The target, a DUF1024 family protein from Staphylococcus: MAYEYEHEHRNMKAGVYSGLATNESVEEIKEVYRKAKAFDEVKQYALSKNKDFEDRKDTARSNKEFNYFNTLQIANRAIINKCKQLEDNQND

The starting binder, a nanobody numbered sequentially along its chain: EVQLQASGGGLVQAGGSLRLSCAASRSLFSFPFAGWYRQAPGKQRELVASITSDGTLNYPDSVKGRFAISRDNAENTVYLQMNSLKPEDTAVYYCNTVNFNFRQFWGQGTQVTVSS

Predicted complex (target, then binder):
């Protein structure tokens, strides 16, 4: 009785904490995870674009085309660098 | 959409200085890139300075130590300070910016002429 009942009582208290997690609290947690996933997707997109811009620079057929993609790559690097800065601040 | 207006060009003797201004029609705070290009007659356009939203500055070796890019977010203006000017710096100078959708916006050029 003591161990089984005490274990079940701790599970009920854990359930009470989960019950204090209202629908509003659950939706807040889902929103946090959605935003975290969105951040990761933006970072991965920027990393993928960096490779695309590098490939376009390497295959450029004119100085105008090279400068076009070089400028975009510099802009995109700023986005990548910002993502890294934000991750470092969160880890601190 | 942003409109850019470059100004500050002129005639200057070798060794002299000029400051170019690029006025934007709206804030550039959120634009990841702003920069200056130049093109001399018969030459290809080349990037001579850039400043990015993460604070990184870039210059080619031909102008490094002589040119300095900066921006004033309150005035929506990007500057190019050009010191120790050489006849080889003679060109039309263009400013541009890139937004988060990777669209580039260009100003009209301003002529810089450096006499020997």
């Amino acid at each position: 009785m003591a161990y089984e009942y005490e274990h079940e009582h701790r599970n009920m208290k854990a359930g009470v904490y989960s019950g204090l997690a209202t629908n509003e609290s659950v939706e807040e947690i889902k929103e946090v995870y959605r935003k975290a996933k969105a951040f990761d997707e933006v970072k991965q997109y920027a990393l993928s674009k960096n490779k695309d811009f590098e490939d376009r620079k390497d295959t450029a057929r004119s100085n105008k085309e090279f400068n076009y993609f070089n400028t975009l790559q510099i802009a995109n690097r700023a986005i990548i660098n910002k993502c890294k800065q934000l991750e470092d601040n969160q880890n601190d | 959409e942003v409109q850019l207006q470059a100004s500050g060009g002129g005639l200057v003797q070798a060794g002299g200085s000029l400051r170019l201004s690029c006025a934007a029609s709206r804030s550039l705070f959120s634009f990841p890139f702003a920069g200056w290009y130049r093109q001399a007659p018969g030459k290809q356009r080349e990037l001579v300075a850039s400043i990015t939203s993460d604070g990184t500055l870039n210059y080619p070796d031909s102008v490094k130590g002589r040119f300095a890019i900066s921006r004033d977010n309150a005035e929506n203006t990007v500057y190019l300070q050009m010191n120790s000017l050489k006849p080889e710096d003679t060109a039309v100078y263009y400013c541009n910016t890139v937004n988060f959708n990777f669209r580039q916006f260009w100003g009209q050029g301003t002529q810089v002429t450096v006499s020997s």

The site is helical. Target Tyr68, Leu72, Ile74, Ala75, Ala78 and Ile79 offer a largely hydrophobic surface to the binder's CDR loops, while the binder's framework meets the polar target residues Asn63, Asn67 and Thr71. All structures and binding outcomes here are computed predictions, not measurements. Each round edits the baseline, the best design so far.

## Round 1: positions 50, 96, 102

In p.Ser50Thr + p.Asn96Phe + p.Phe102Leu, the serine and asparagine graze target Ile74 and Thr71 respectively, and the outgoing phenylalanine lies against target Phe53, Leu72 and Asn76. Introduced into the binder, these edits give a predicted affinity that is severely compromised. No reliable bound structure emerges, so contacts cannot explain the loss.

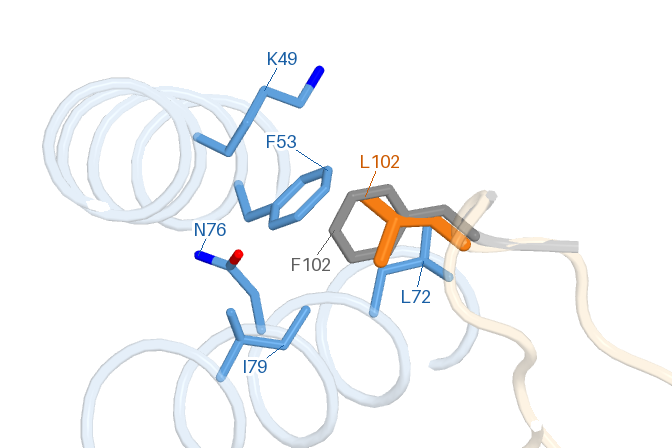
The edit p.Phe102Leu, overlaid on the earlier pose near target Phe53, Leu72 and Asn76, with the old side chain gray, the new orange and target residues blue. In every panel, a dashed line is a polar contact in that particular model; the text counts only contacts that most of the models share.

## Round 2: positions 32, 102

The pair p.Pro32Arg + p.Phe102Tyr replaces a CDR1 proline touching target Ala75 and the same CDR3 phenylalanine. Predicted outcome: loss of affinity. The binder's placement is uncertain, but added charge and polarity may suit this hydrophobic surface poorly.

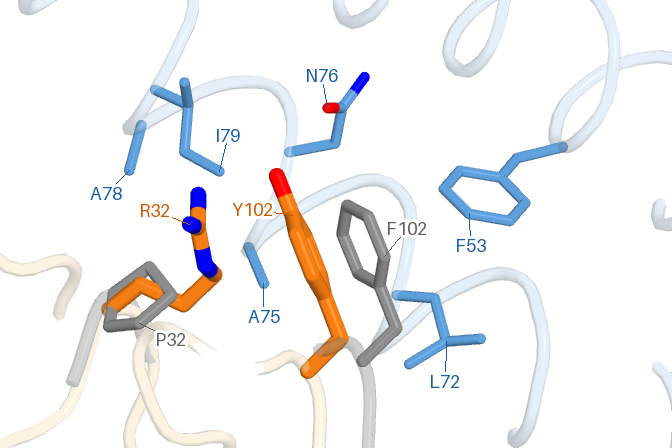
The edits p.Pro32Arg + p.Phe102Tyr, overlaid on the earlier pose near target Leu72, Ala75 and Asn76.

## Round 3: positions 32, 99

Binder Pro32 rests on target Ala75, while binder Asn99 has no lasting contact. If the binder undergoes p.Pro32Val + p.Asn99Thr, the complex is predicted to form more readily, and this variant becomes the baseline. Valine keeps the proline's contact, and threonine stays off the target. The benefit may be indirect: binder Phe102 now reaches target Ala75 and Ile79, and binder Arg45 gains a backbone hydrogen bond to target Asn63.

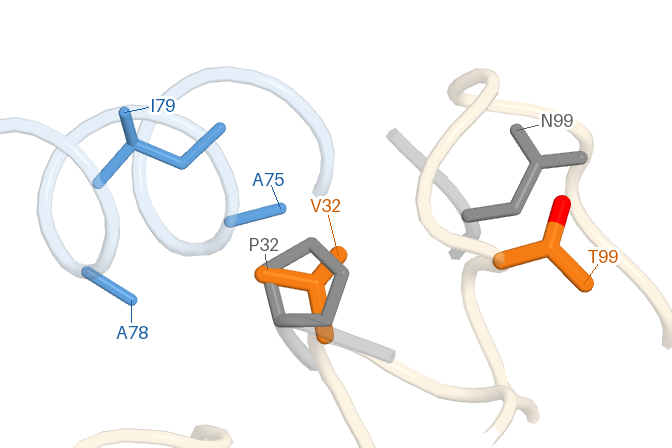
The edits p.Pro32Val + p.Asn99Thr, with target Ala75, Ala78 and Ile79.

## Round 4: positions 54, 102

Binder Asp54, in CDR2, touches target Ala78 and hydrogen-bonds to Asn81; binder Phe102 covers target Leu72, Ala75, Asn76 and Ile79. The prediction for p.Asp54Pro + p.Phe102Leu on this target: probable major impairment. No dependable pose results, though proline would forfeit the side-chain hydrogen bond and leucine the broad aromatic face.

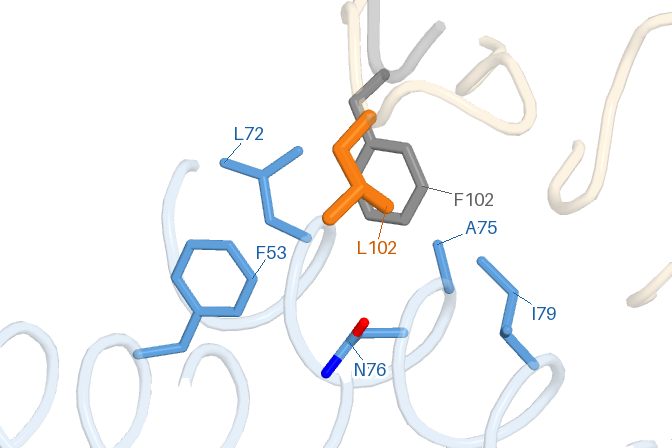
The edit p.Phe102Leu beside target Leu72, Ala75, Asn76 and Ile79.

## Round 5: positions 50, 53, 54

Within CDR2, p.Ser50Gly + p.Ser53Thr + p.Asp54Tyr replaces serines that skim target Ile74 and Ala78, and the aspartate bonded to target Asn81. With this variant, binding is expected to decrease sharply relative to the baseline. Its contacts are unresolved; glycine's flexibility or tyrosine's bulk might disturb the loop.

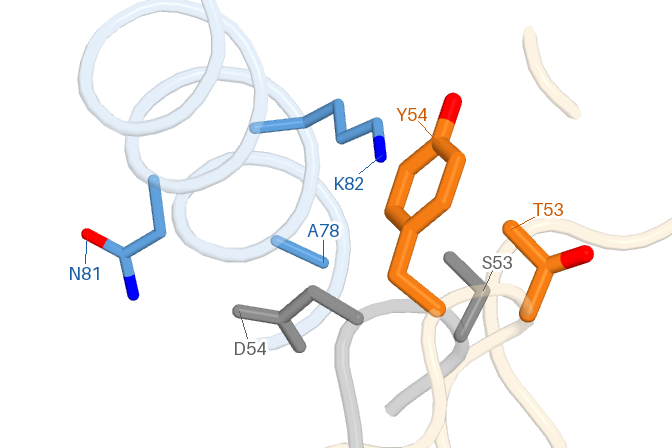
The edits p.Ser53Thr + p.Asp54Tyr near target Ala78, Asn81 and Lys82.

## Round 6: positions 33, 53

Binder Phe33 sits on target Thr71, Ile74 and Ala75, whereas binder Ser53 hardly reaches target Ala78. Introduced together, p.Phe33Tyr + p.Ser53Phe give an improved predicted affinity, and both carry forward. Tyrosine keeps the old ring's partners, and the new phenylalanine spans target Ala78, Ile79 and Lys82. Binder Asn96 gains a hydrogen bond to target Thr71, while binder Asp54 loses its bond to target Asn81. Burying more nonpolar surface plausibly helps, although neither edit is tested alone.

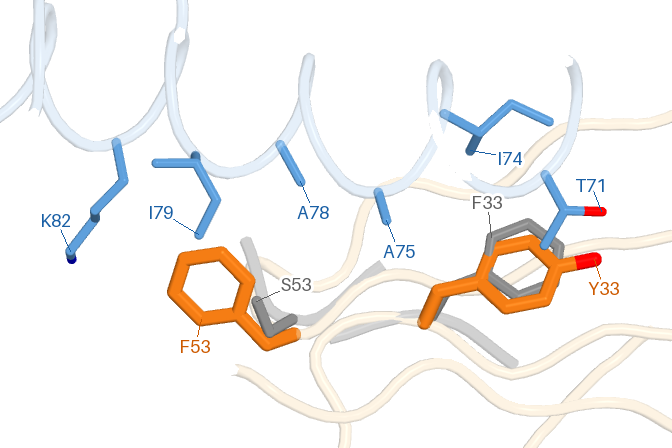
The edits p.Phe33Tyr + p.Ser53Phe along target Thr71, Ile74, Ala78, Ile79 and Lys82.

## Round 7: positions 33, 53, 102

The set p.Tyr33Phe + p.Phe53Ile + p.Phe102Leu alters three rings that line the target helix from Thr71 to Lys82. Predicted outcome: a large loss of affinity. Binder Phe33 keeps its packing partners, but isoleucine misses target Ile79, and leucine holds only target Phe53 and Asn76. The smaller side chains probably leave the hydrophobic center less covered.

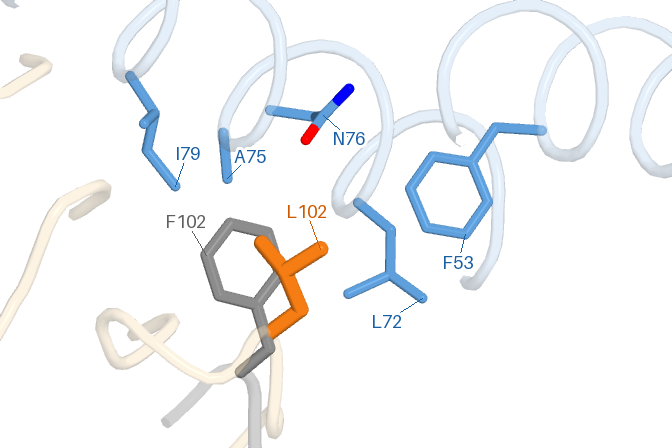
The edit p.Phe102Leu with target Phe53, Leu72, Asn76 and Ile79.

## Round 8: positions 53, 100, 102

Three binder phenylalanines converge on target Ile79. If they undergo p.Phe53Trp + p.Phe100Tyr + p.Phe102Leu, the complex is predicted to form far less readily. Reshaping this cluster may spoil its fit, but there is no trustworthy pose to show how.

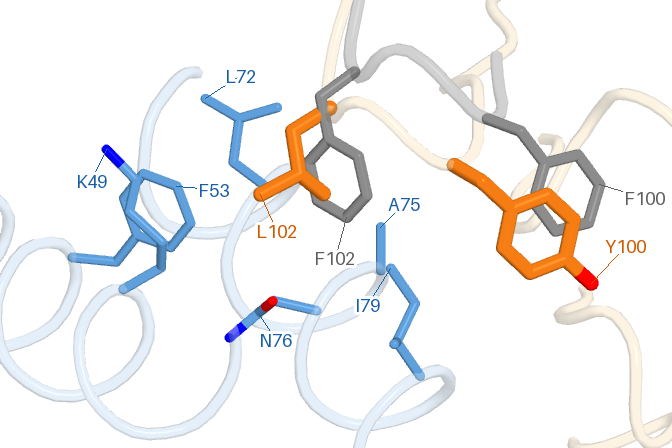
The edits p.Phe100Tyr + p.Phe102Leu near target Leu72, Asn76 and Ile79.

## Round 9: positions 33, 100

Binder Tyr33 contacts target Thr71, Ile74 and Ala75, and binder Phe100 leans on target Ile79. The prediction for p.Tyr33Phe + p.Phe100Leu: probable impairment. The CDR1 ring keeps its partners, but binder Leu100 and Val32 both lose target Ile79, and binder Asn96 loses its hydrogen bond. Either kind of loss could contribute.

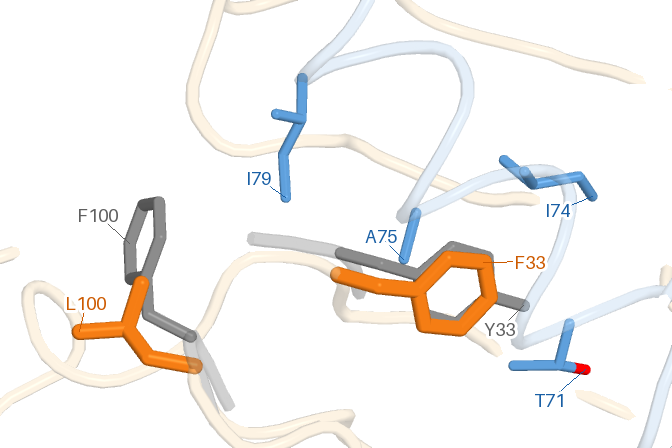
The edits p.Tyr33Phe + p.Phe100Leu with target Thr71, Ile74, Ala75 and Ile79.

## Round 10: positions 54, 100

In p.Asp54Leu + p.Phe100Gln, the outgoing aspartate only brushes target Ala78 and Asn81, while the phenylalanine meets target Ile79. Once these edits are made, binding is expected to fall far below the baseline. No clear pose emerges; polar glutamine may be a poor partner for isoleucine.

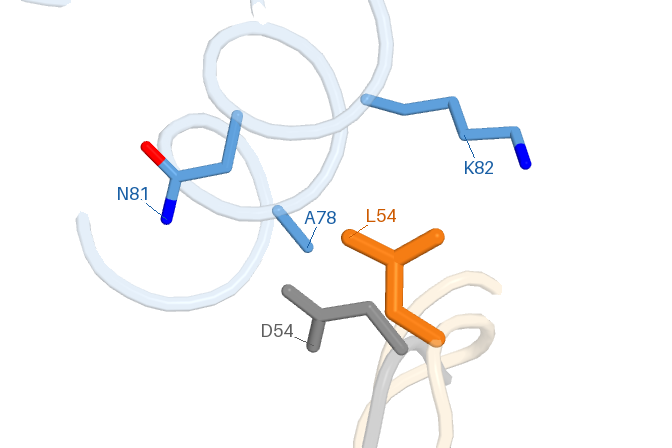
The edit p.Asp54Leu near target Ala78, Asn81 and Lys82.

## Round 11: positions 32, 50, 53

Binder Val32 touches target Ala75 and Ile79, binder Ser50 grazes target Ile74, and binder Phe53 covers target Ala78, Ile79 and Lys82. Introducing p.Val32Phe + p.Ser50Ala + p.Phe53Tyr leaves predicted affinity badly compromised. The first two positions keep their contacts, but tyrosine retains only target Ala78, and binder Phe100 leaves target Ile79. The added hydroxyl may resist burial, or the new CDR1 ring may crowd its neighbors.

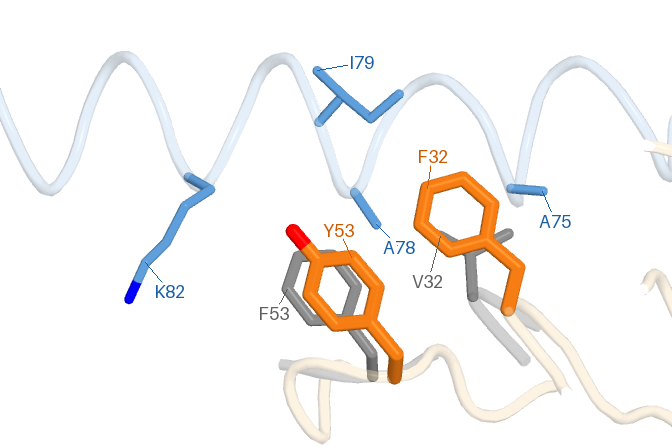
The edits p.Val32Phe + p.Phe53Tyr with target Ala75, Ala78, Ile79 and Lys82.

## Round 12: positions 33, 58

The pair p.Tyr33Ile + p.Asn58Ile replaces the ring over target Thr71, Ile74 and Ala75, and a CDR2 asparagine just reaching target Ile74. Predicted outcome: a steep loss of affinity. Binder Ile58 takes over target Ile74 from position 33, the pose shifts, and framework Tyr37 loses its hydrogen bonds to target Asn67 and Thr71. The ring may therefore help align the whole binder.

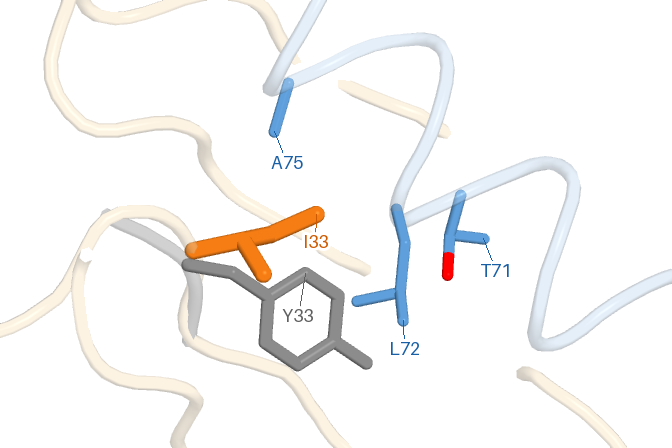
The edit p.Tyr33Ile near target Thr71, Leu72 and Ala75, with the old binder overlaid on the new pose.

## Round 13: positions 50, 58, 102

Binder Ser50 and Asn58 lightly touch target Ile74, and binder Phe102 covers the patch around target Leu72. With p.Ser50Asp + p.Asn58Ile + p.Phe102Asp, the complex is predicted to form much less readily. The binder cannot be placed reliably, but burying carboxylates against nonpolar residues is likely to be costly.

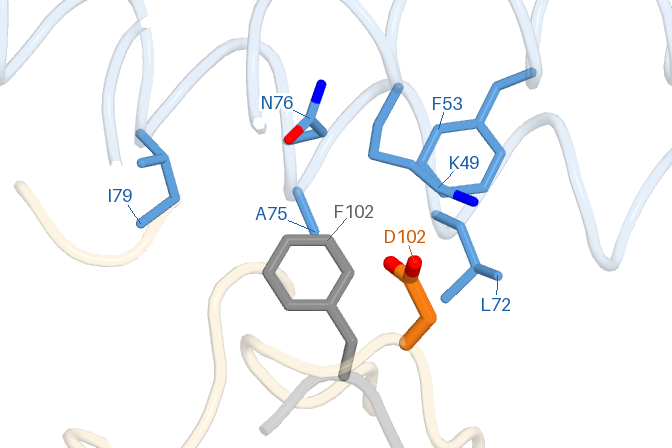
The edit p.Phe102Asp, overlaid on the earlier pose near target Leu72, Ala75 and Ile79.

## Round 14: positions 34, 56, 104

Binder Ala34 and Thr56 make no stable contact; binder Gln104, in CDR3, lies against target Tyr68 and Thr71 and hydrogen-bonds to that tyrosine's backbone. The prediction for p.Ala34Leu + p.Thr56Ser + p.Gln104Met: probable improvement, making this the baseline. Methionine trades the hydrogen bond for contact with target Leu72, leucine stays off the target, and serine grazes target Asn81. Binder Asp54 regains target Ala78 and Asn81, although binder Phe100 loses target Ile79. Flexible hydrophobic packing, a resettled CDR2 or both could explain the gain.

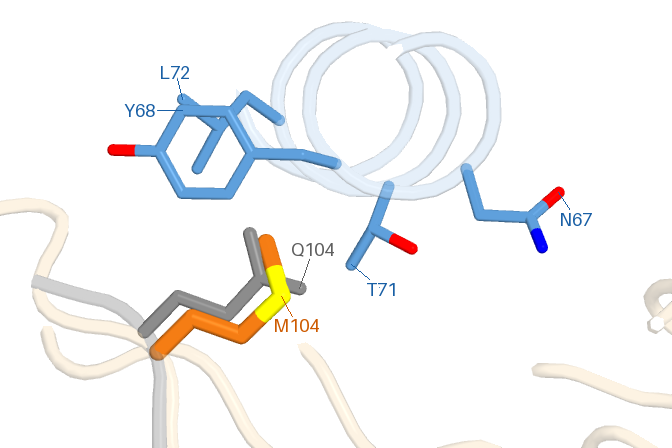
The edit p.Gln104Met beside target Asn67, Tyr68, Thr71 and Leu72.

## Round 15: positions 32, 33, 104

The set p.Val32Pro + p.Tyr33Phe + p.Met104Gln restores starting residues at two positions touching target Ala75 and one touching target Tyr68, Thr71 and Leu72. For this variant, binding is expected to decrease relative to the baseline. All three keep their partners, and glutamine recovers its hydrogen bond. However, framework Tyr37 and Arg45 lose bonds to target Asn67 and Asn63 respectively, suggesting poorer seating at the polar end.

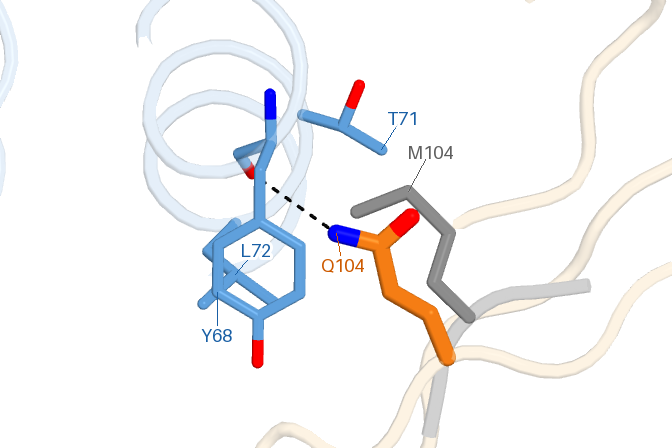
The edit p.Met104Gln beside target Tyr68, Thr71 and Leu72.

## Round 16: positions 32, 33

Binder Val32 and Tyr33 share target Ala75, and the tyrosine also covers target Thr71 and Ile74. Introduced into the binder, p.Val32His + p.Tyr33Trp give a greatly compromised predicted affinity. Without a credible pose, crowding by the larger side chains is only a guess.

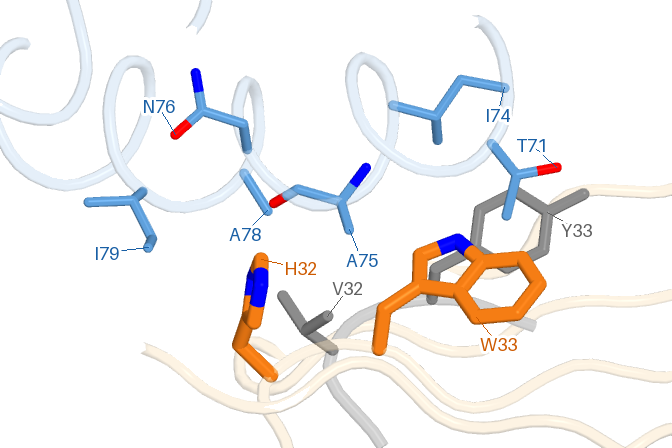
The edits p.Val32His + p.Tyr33Trp near target Thr71, Ile74 and Ala75.

## What the target favors

The best design overall comes from round 14: EVQLQASGGGLVQAGGSLRLSCAASRSLFSFVYLGWYRQAPGKQRELVASITFDGSLNYPDSVKGRFAISRDNAENTVYLQMNSLKPEDTAVYYCNTVTFNFRMFWGQGTQVTVSS

It carries p.Pro32Val + p.Phe33Tyr + p.Ala34Leu + p.Ser53Phe + p.Thr56Ser + p.Asn99Thr + p.Gln104Met. Its predicted binding is far better than the starting binder's, with moderate confidence in the modelled interface.

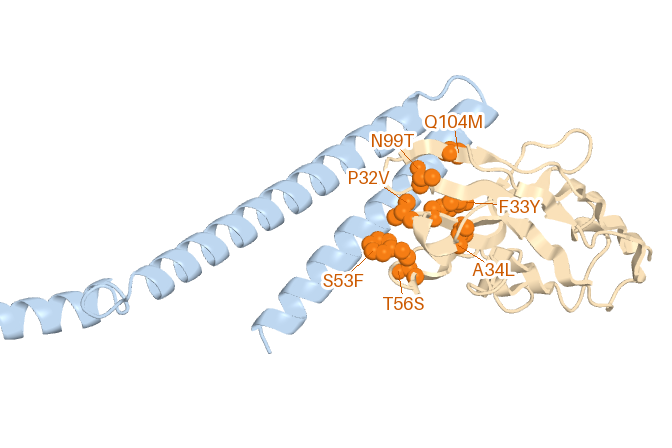
The final complex, with the target pale blue, the binder pale orange and side chains that differ from the start as orange spheres.

The predictions favor aromatic cover along the target helix: binder Tyr33 over target Thr71, Ile74 and Ala75; binder Phe53 over target Ala78, Ile79 and Lys82; and binder Phe102 over target Leu72, Ala75, Asn76 and Ile79. The binder's compact Val32 and flexible Met104 extend this nonpolar surface, while its Tyr37, Arg45, Asp54 and Asn96 supply hydrogen bonds around it.

The predictions disfavor every tested variant that replaces binder Ser50, Asp54, Phe100 or Phe102. They also disfavor those with bulky residues at binder position 32, isoleucine or tryptophan at 33, or isoleucine, tyrosine or tryptophan at 53. Because the edits always come in groups, these preferences remain inferences. Together they point toward well-fitted rings on the hydrophobic center, no added charge there, and intact framework hydrogen bonds.